Designing a nanobody against an NlpC/P60 domain, one question at a time

Target, an NlpC/P60 domain-containing protein from Pseudomonadota: MDIPYRYGGNTPKGGFDCSGLIVYVYNKAAGIKLPRTIQLMSTKGRSIEGQPPAPGDLVFFNTTGEKYSHAGIYVGQGRFVHAPSAGGTVRLDYITSPYWAAKFTEARRITP
Starting binder, a nanobody of 112 residues: EVQLVESGGGLVQAGGSLRLSCVASGIATRKQLNAWYRQPPGNERDWVATIFYIVRTFADSVKGRFTVSRDNAKNTLYLQMNSLEPEDTATYYCWDLIKHIWGQGTLVTVSS

Predicted starting complex, target first:
Amino acid sequence: MDIPYRYGGNTPKGGFDCSGLIVYVYNKAAGIKLPRTIQLMSTKGRSIEGQPPAPGDLVFFNTTGEKYSHAGIYVGQGRFVHAPSAGGTVRLDYITSPYWAAKFTEARRITP
Amino acid sequence: EVQLVESGGGLVQAGGSLRLSCVASGIATRKQLNAWYRQPPGNERDWVATIFYIVRTFADSVKGRFTVSRDNAKNTLYLQMNSLEPEDTATYYCWDLIKHIWGQGTLVTVSS
């Protein structure tokens, strides 16, 4: 996945920021409309209370000193897809890597 | 109510190919999201692939050999398995990421 990170981006052609990727994919894949900001997304669905995430769950991280400052979509085998930051591209990372594990806030399940 | 039915399993020689199908019975609201899992004999279910619209991810053990596709007219998701190895022997399950439901499974046996 070589789609660039783009602040405010929400399309594959224009690039994505982290919340824009999630909004796009959930709308296109399931017709589910999520809020545009990570903070508002964190109020949707239900917390899985520390249980292992399943594919489709949102995973939230503290990258700025605030809990819910970054997010991605869990996709299996400890990996999540996200648009990480300016200068990067949409990619997979491991929740269990030292960097992401240290910043993990929670996972939430979007259900109908 | 949505039910998932897998098909296309069977006996195949190592190096061969199989194409598995996952059909949602009735009219499903889900568009392009699913996961494939497999359960080798005597083992737990292992994640194989996640399809989430433009996001398609694979377990490391099958990357480059397995691909996924969808026939929207038939509401069918496919798992194309190439260069099969005896360790690919398992019951393969389709899983709905939103409803969290499993199909009944289809057995794949790869002989050497």

Residues are numbered sequentially along each chain as shown, so the nanobody numbers follow no antibody scheme. NlpC/P60 domains are commonly enzymes that cut peptides of the bacterial cell wall. The site mixes helix (Y24 to A30), strands (I73 to G76, R79, V81, L92) and loops (P12, P55, R109). Much of it is nonpolar, with positive charge at K28, R79 and R109. In the starting design, CDR1 lies on A29 and A30, CDR2 spans helix and strands, and CDR3 reaches A54, P55 and R109.

Every structure here is computed, and when this document says a mutation helps or hurts binding, that too is a model's prediction and not a measurement.

Start with CDR1. K31 rests on the target's A29, and L33 on A29 and A30. What happens with K31A and L33P together? Result: the pair is predicted to be strongly damaging, and the starting design remains the current lead. The model finds no placement it trusts, so there are no new contacts to read. Alanine is much shorter than lysine and offers A29 less surface, which may contribute, but the two mutations are not separated.

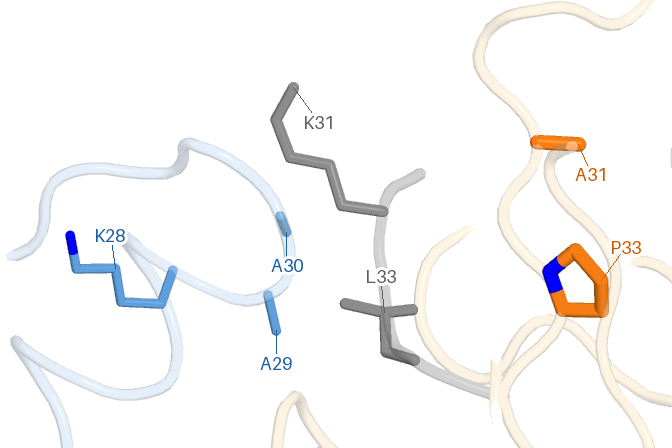
K31A and L33P laid onto the earlier design's pose, with old side chains gray, new ones orange and target residues K28, A29 and A30 blue. These views use one predicted model apiece and draw its polar contacts as dashes; only those that persist from model to model count as bonds in the text.

Now CDR2 and CDR3. Y53 touches Y24, K28 and A29, while L97 leans on P55. How does the design fare with Y53D and L97N? Result: it comes out ahead in the prediction and becomes the current lead. D53 keeps only K28. N97 hydrogen-bonds to the backbone of P55 and to T111, and its own backbone bonds to T111 as well. Asparagine's polar side chain can form hydrogen bonds that leucine's cannot, a likely part of the gain, though Y53D came with it.

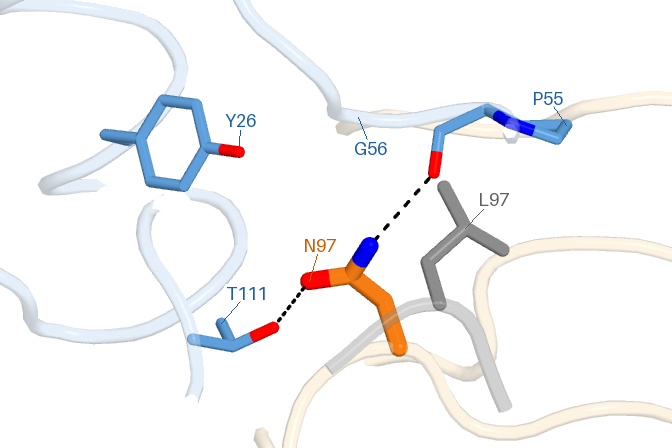
L97N beside the target's Y26, P55, G56 and T111.

Stay in CDR2. V55 sits against M1 and V81, and F58 hydrogen-bonds to R79 through its backbone. What do V55I and F58V do? Result: this design is more likely to bind, by the model, and takes over as the current lead. I55 touches V25 and V81, and V58 keeps the backbone bond to R79. Isoleucine is larger than valine, which may help it reach V25. Elsewhere contacts are both gained and lost, so the credit stays shared.

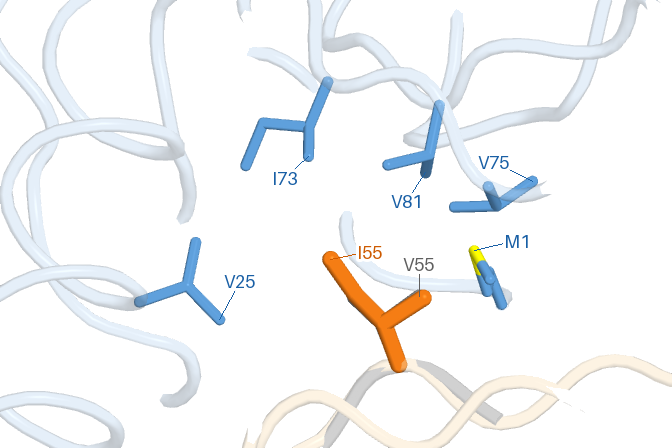
V55I among the target's M1, V25, I73, V75 and V81.

Next, D53 lies on K28 and A29, and its neighbor I54 on F16, Y24 and V25. Would D53G and I54D suit the helix? Result: the design ranks far lower, and the current lead stands. No placement is trusted. An inference from chemistry is that a charged aspartate is a poor match for the nonpolar F16 and V25, but D53G may matter too.

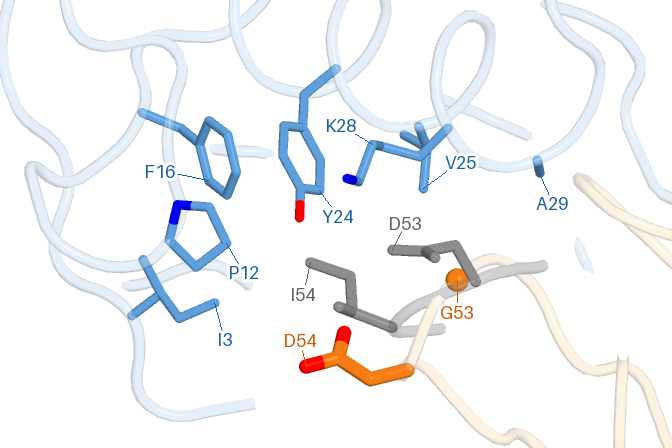
D53G and I54D laid onto the earlier design's pose, near the target's I3, P12, F16, Y24, V25, K28 and A29.

Consider two nonpolar CDR2 residues. F52 touches V25, Y26, A29 and I73, and I55 touches V25 and V81. Can polar side chains, F52Q and I55T, take their places? Result: by the model, binding becomes far less likely, and the lead does not change. Again the model offers no reliable pose. Both mutations put polar groups where nonpolar ones met V25, which probably costs something, in shares unknown.

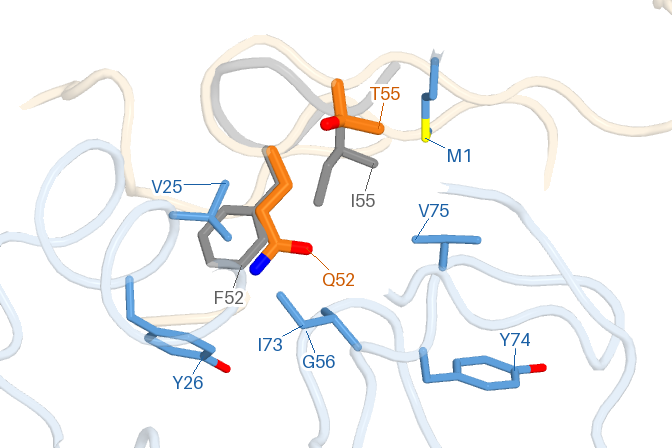
F52Q and I55T laid onto the earlier design's pose, near the target's M1, V25, Y26, G56, I73, Y74 and V75.

The same two positions return with a third. What becomes of F52L, I55Q and R56V, given that R56 has no steady contact with the target? Result: the trio is predicted to be highly damaging, and the current lead is kept. The binder now sits differently: L52 meets P53, Y74 and I95, Q55 meets Q77 and G78, and V56 still touches nothing steadily. Polar Q55 may be a poor partner for V25 and V81, but three mutations moved together.

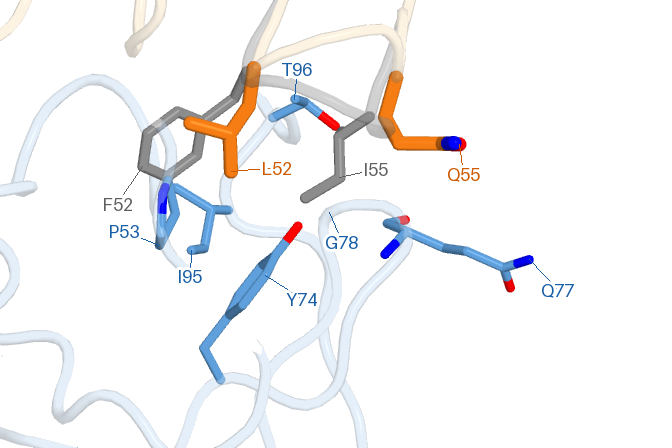
F52L and I55Q, with the old binder laid onto the new pose, near the target's P53, Y74, Q77, G78, I95 and T96.

Does a bigger CDR1 side chain help? L33 touches P55 and G56, and in CDR3 N97 holds its bonds to P55 and T111. The design carries L33W and N97D. Result: it falls far behind in the prediction, so the lead is unchanged. W33 does cover Y26, A29, A30 and G56, but D97 only grazes P55 and T111. W47 and T50 also lose their hydrogen bonds to the backbone of V75. Those lost bonds may outweigh the added surface, though neither mutation is isolated.

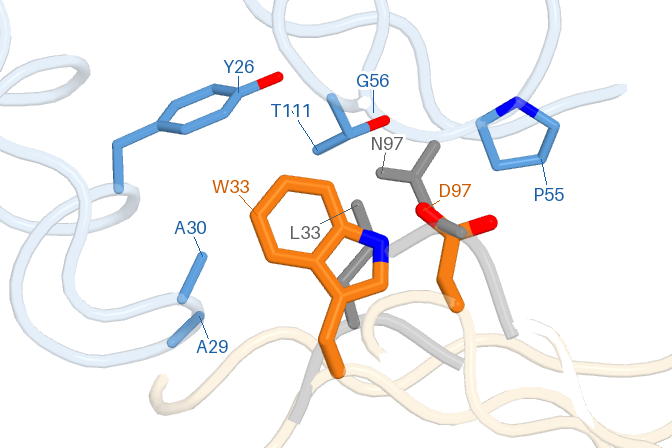
L33W and N97D near the target's Y26, A29, A30, P55, G56 and T111.

Three mutations next: R30S, L33Q and I54T. R30 has no steady contact, L33 touches P55 and G56, and I54 touches F16, Y24 and V25. How much change will the interface take? Result: the design ranks far below the current lead, which stays. The model commits to no pose. Threonine is smaller and more polar than isoleucine, so it may fill the space by F16 and V25 less well, but the blame cannot be divided.

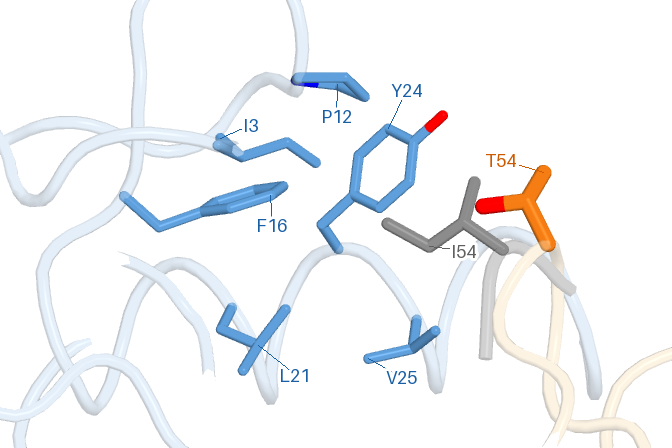
I54T laid onto the earlier design's pose, near the target's I3, P12, F16, L21, Y24 and V25.

T50, in CDR2, touches P55 and V75 and hydrogen-bonds to the backbone of V75. I98, in CDR3, brushes A30 and T111. What do T50P and I98M do? Result: a heavily damaging change is predicted, and the lead holds. No dependable pose emerges. Proline has no hydroxyl group, so it cannot replace threonine's side-chain bond to V75, a plausible part of the loss. The share of I98M is unknown.

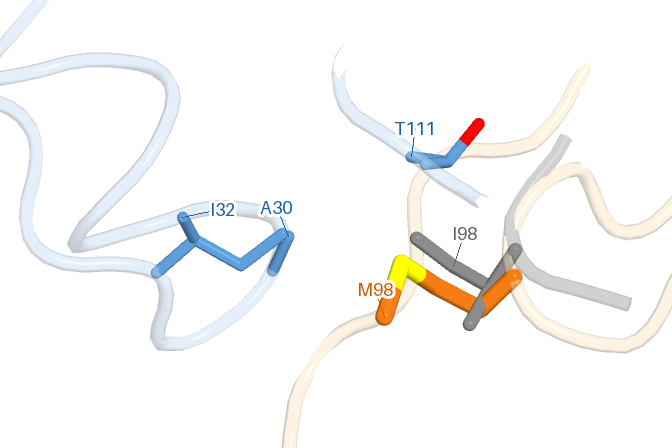
I98M near the target's A30, I32 and T111.

Back to the middle of CDR2. F52 touches V25, Y26, A29 and I73, D53 touches K28 and A29, and T57 touches V75. What follows from F52L, D53A and T57D? Result: the design is predicted to be advantageous and becomes the current lead. L52 and A53 make only light contacts, but D57 touches V75 and L92 and forms a salt bridge with R79. Opposite charges attract, so that bridge is a likely source of the gain, though it was not tested alone.

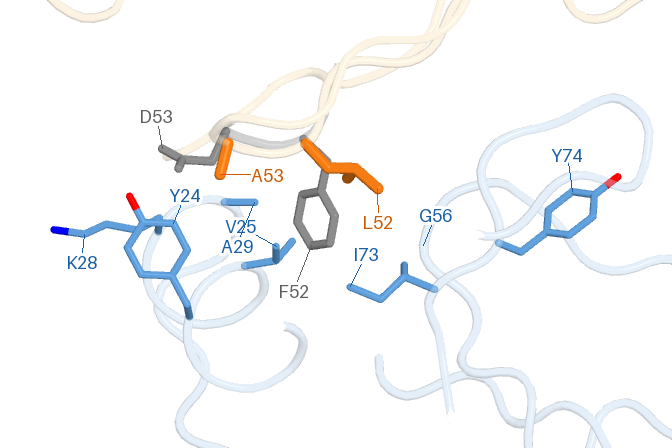
F52L and D53A near the target's Y24, V25, K28, A29, G56, I73 and Y74.

In CDR3, N97 bonds to the backbone of P55 and, through its own backbone, to T111, while I98 touches A30. Can N97M and I98D replace them? Result: the design ranks about level with the current lead, which is kept. M97 touches Y26 and keeps the backbone bond to T111, and D98 grazes I32, T111 and P112. Some contacts are swapped for others, and they do not show why the prediction barely moves.

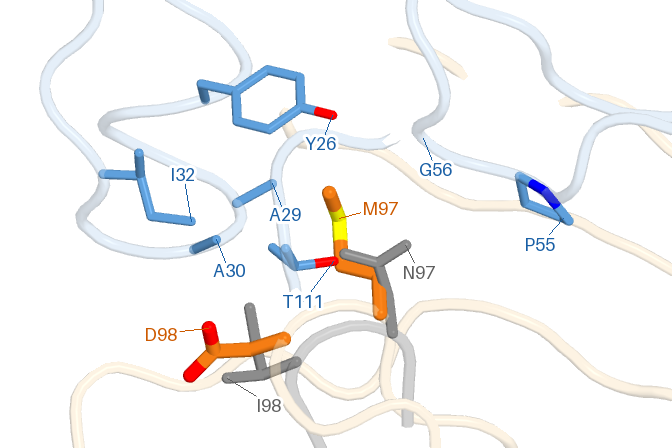
N97M and I98D near the target's Y26, A29, A30, I32, P55, G56 and T111.

What if an aromatic ring moves, in effect, from CDR3 to CDR1? Q32 touches A29, and W95 touches A54 and P55. The mutations are Q32F and W95L. Result: the model favors this design over the lead, and it is carried forward. F32 covers Y26, A29, A30 and G56, while L95 keeps P55. N34 also gains contact with P55, including a hydrogen bond to its backbone. Phenylalanine's larger nonpolar surface probably suits the alanines, though W95L shares the credit.

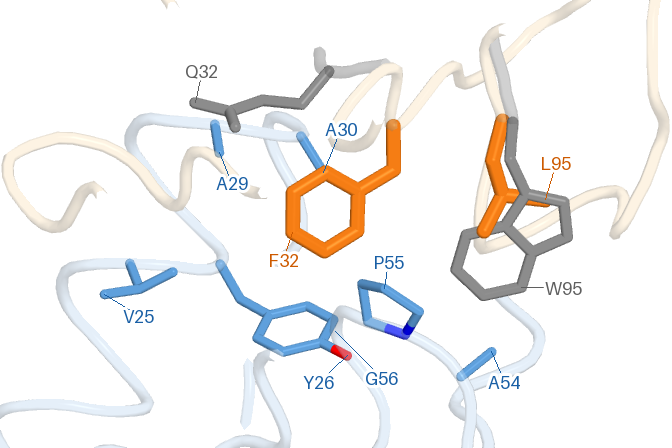
Q32F and W95L, with the old binder laid onto the new pose, near the target's V25, Y26, A29, A30, A54, P55 and G56.

Two modest changes in size: A35, in CDR1, touches P55, and I54 touches P12 and Y24. What do A35V and I54V do? Result: binding is less likely, by the model, and the lead stays. V35 still touches P55, but V54 keeps only Y24, and both N34 and Y37 let go of P55. Valine is smaller than isoleucine, which may explain the lost P12 contact. Whether that drives the result is unclear.

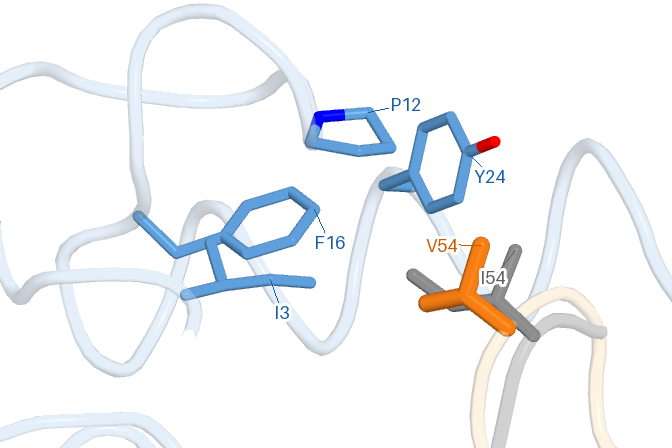
I54V near the target's I3, P12, F16 and Y24.

P55 meets both A35 and L95. How does the design respond to A35D and L95A? Result: it drops far behind the current lead in the prediction, and the lead remains. The model gives no pose worth trusting. Aspartate brings charge to a nonpolar proline, and alanine offers it less surface than leucine. Either could hurt, and the pair cannot say which does.

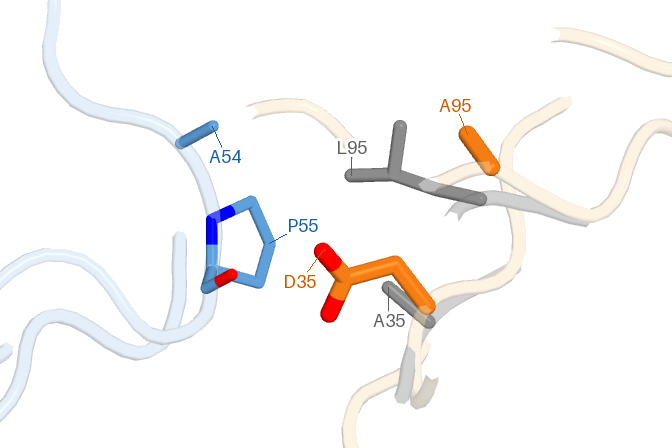
A35D and L95A laid onto the earlier design's pose, near the target's A54 and P55.

R30 now hydrogen-bonds to the backbone of G31 and touches P112, while I54 touches P12 and Y24. What happens when both turn acidic, as R30E and I54D? Result: the change is predicted to be severely damaging, and the lead is retained. E30 only grazes A30 and G31. D54 gains a hydrogen bond to Y24 but no longer touches P12. One new bond may not repay the lost contacts, which include N97's with G56 and D57.

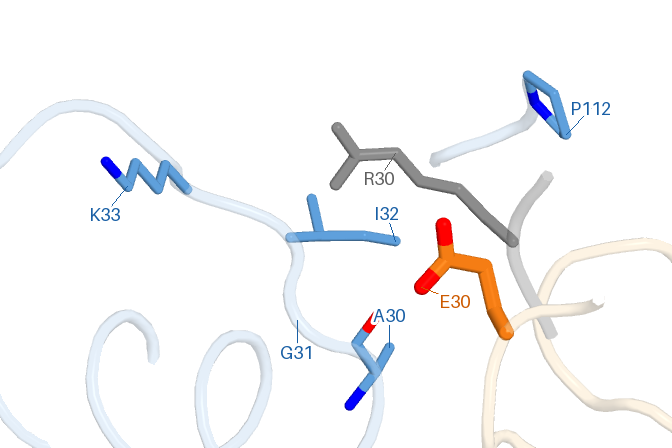
R30E near the target's A30, G31, I32, K33 and P112.

L52 touches I73, and D57 touches V75 and L92 and holds the salt bridge to R79. Are L52V and D57S gentle enough? Result: the design ranks far lower, and the lead is not replaced. No pose earns confidence. Serine carries no charge, so it cannot keep the salt bridge with R79. That is a likely cost, but L52V is not ruled out.

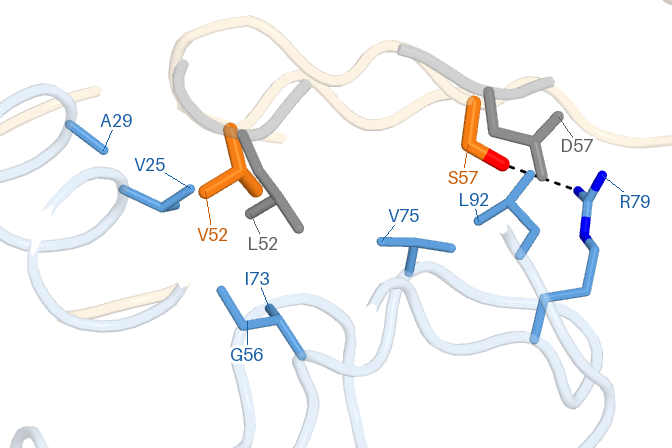
L52V and D57S near the target's V25, A29, G56, I73, V75, R79 and L92.

Finally for this loop, I54 touches P12 and Y24, and I55 touches M1 and V81. Do I54L and I55E keep that grip? Result: the model rates binding far less likely, and the lead is kept. The binder settles in a different position, where L54 has no steady contact and E55 touches Q77. A charged glutamate probably suits M1 and V81 poorly, though I54L may add to the loss.

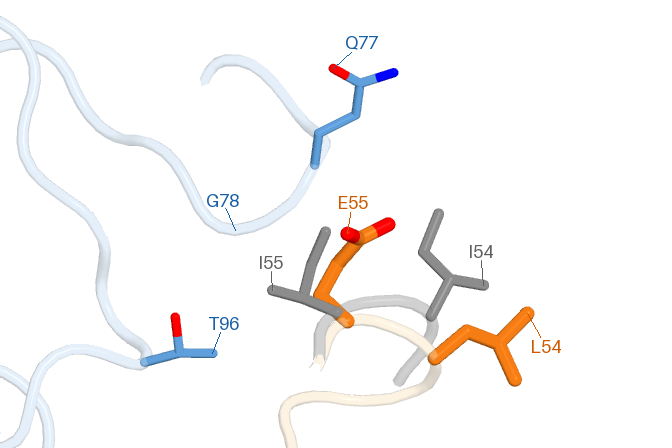
I54L and I55E, with the old binder laid onto the new pose, near the target's Q77, G78 and T96.

The best design overall is therefore the one that took on Q32F and W95L. It ranks far higher than the starting design, and its predicted interface is confident.

Final design: EVQLVESGGGLVQAGGSLRLSCVASGIATRKFLNAWYRQPPGNERDWVATILAIIRDVADSVKGRFTVSRDNAKNTLYLQMNSLEPEDTATYYCLDNIKHIWGQGTLVTVSS

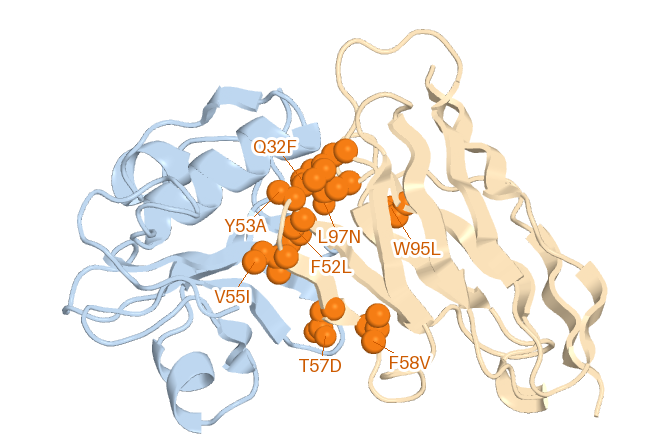
The whole final complex, with the target pale blue, the binder pale orange and the side chains that differ from the start as orange spheres.

What does this target want from a binder? The predictions favor a nonpolar CDR2 tip: isoleucine at 54 against P12 and Y24, and isoleucine at 55 against M1 and V81. Every polar or charged replacement there ranks far lower, though always alongside other mutations. Even I54V and I54L come in losing pairs.

They also favor an acidic residue at 57 to meet R79, and threonine at 50 to bond with the backbone of V75. In CDR1, phenylalanine at 32 covers the helix around A29, and small, uncharged alanine at 35 fits beside P55. Leucine at 95 suits that proline too. L33 is best left alone, since proline, tryptophan and glutamine all appear in designs that rank far lower.

Some positions are more forgiving. At 53, tyrosine, aspartate and alanine all appear in leads. At 52, leucine wins in one combination and loses in another, so its neighbors matter. At 97, asparagine is a good choice for its hydrogen bonds, yet N97M with I98D ranks about level.

The main things to avoid, as the predictions have it, are charge or polarity at 54 and 55, and the loss of the partners for R79 and V75. Most of these mutations were tried in company, so each lesson is a lead to test singly, not a settled rule.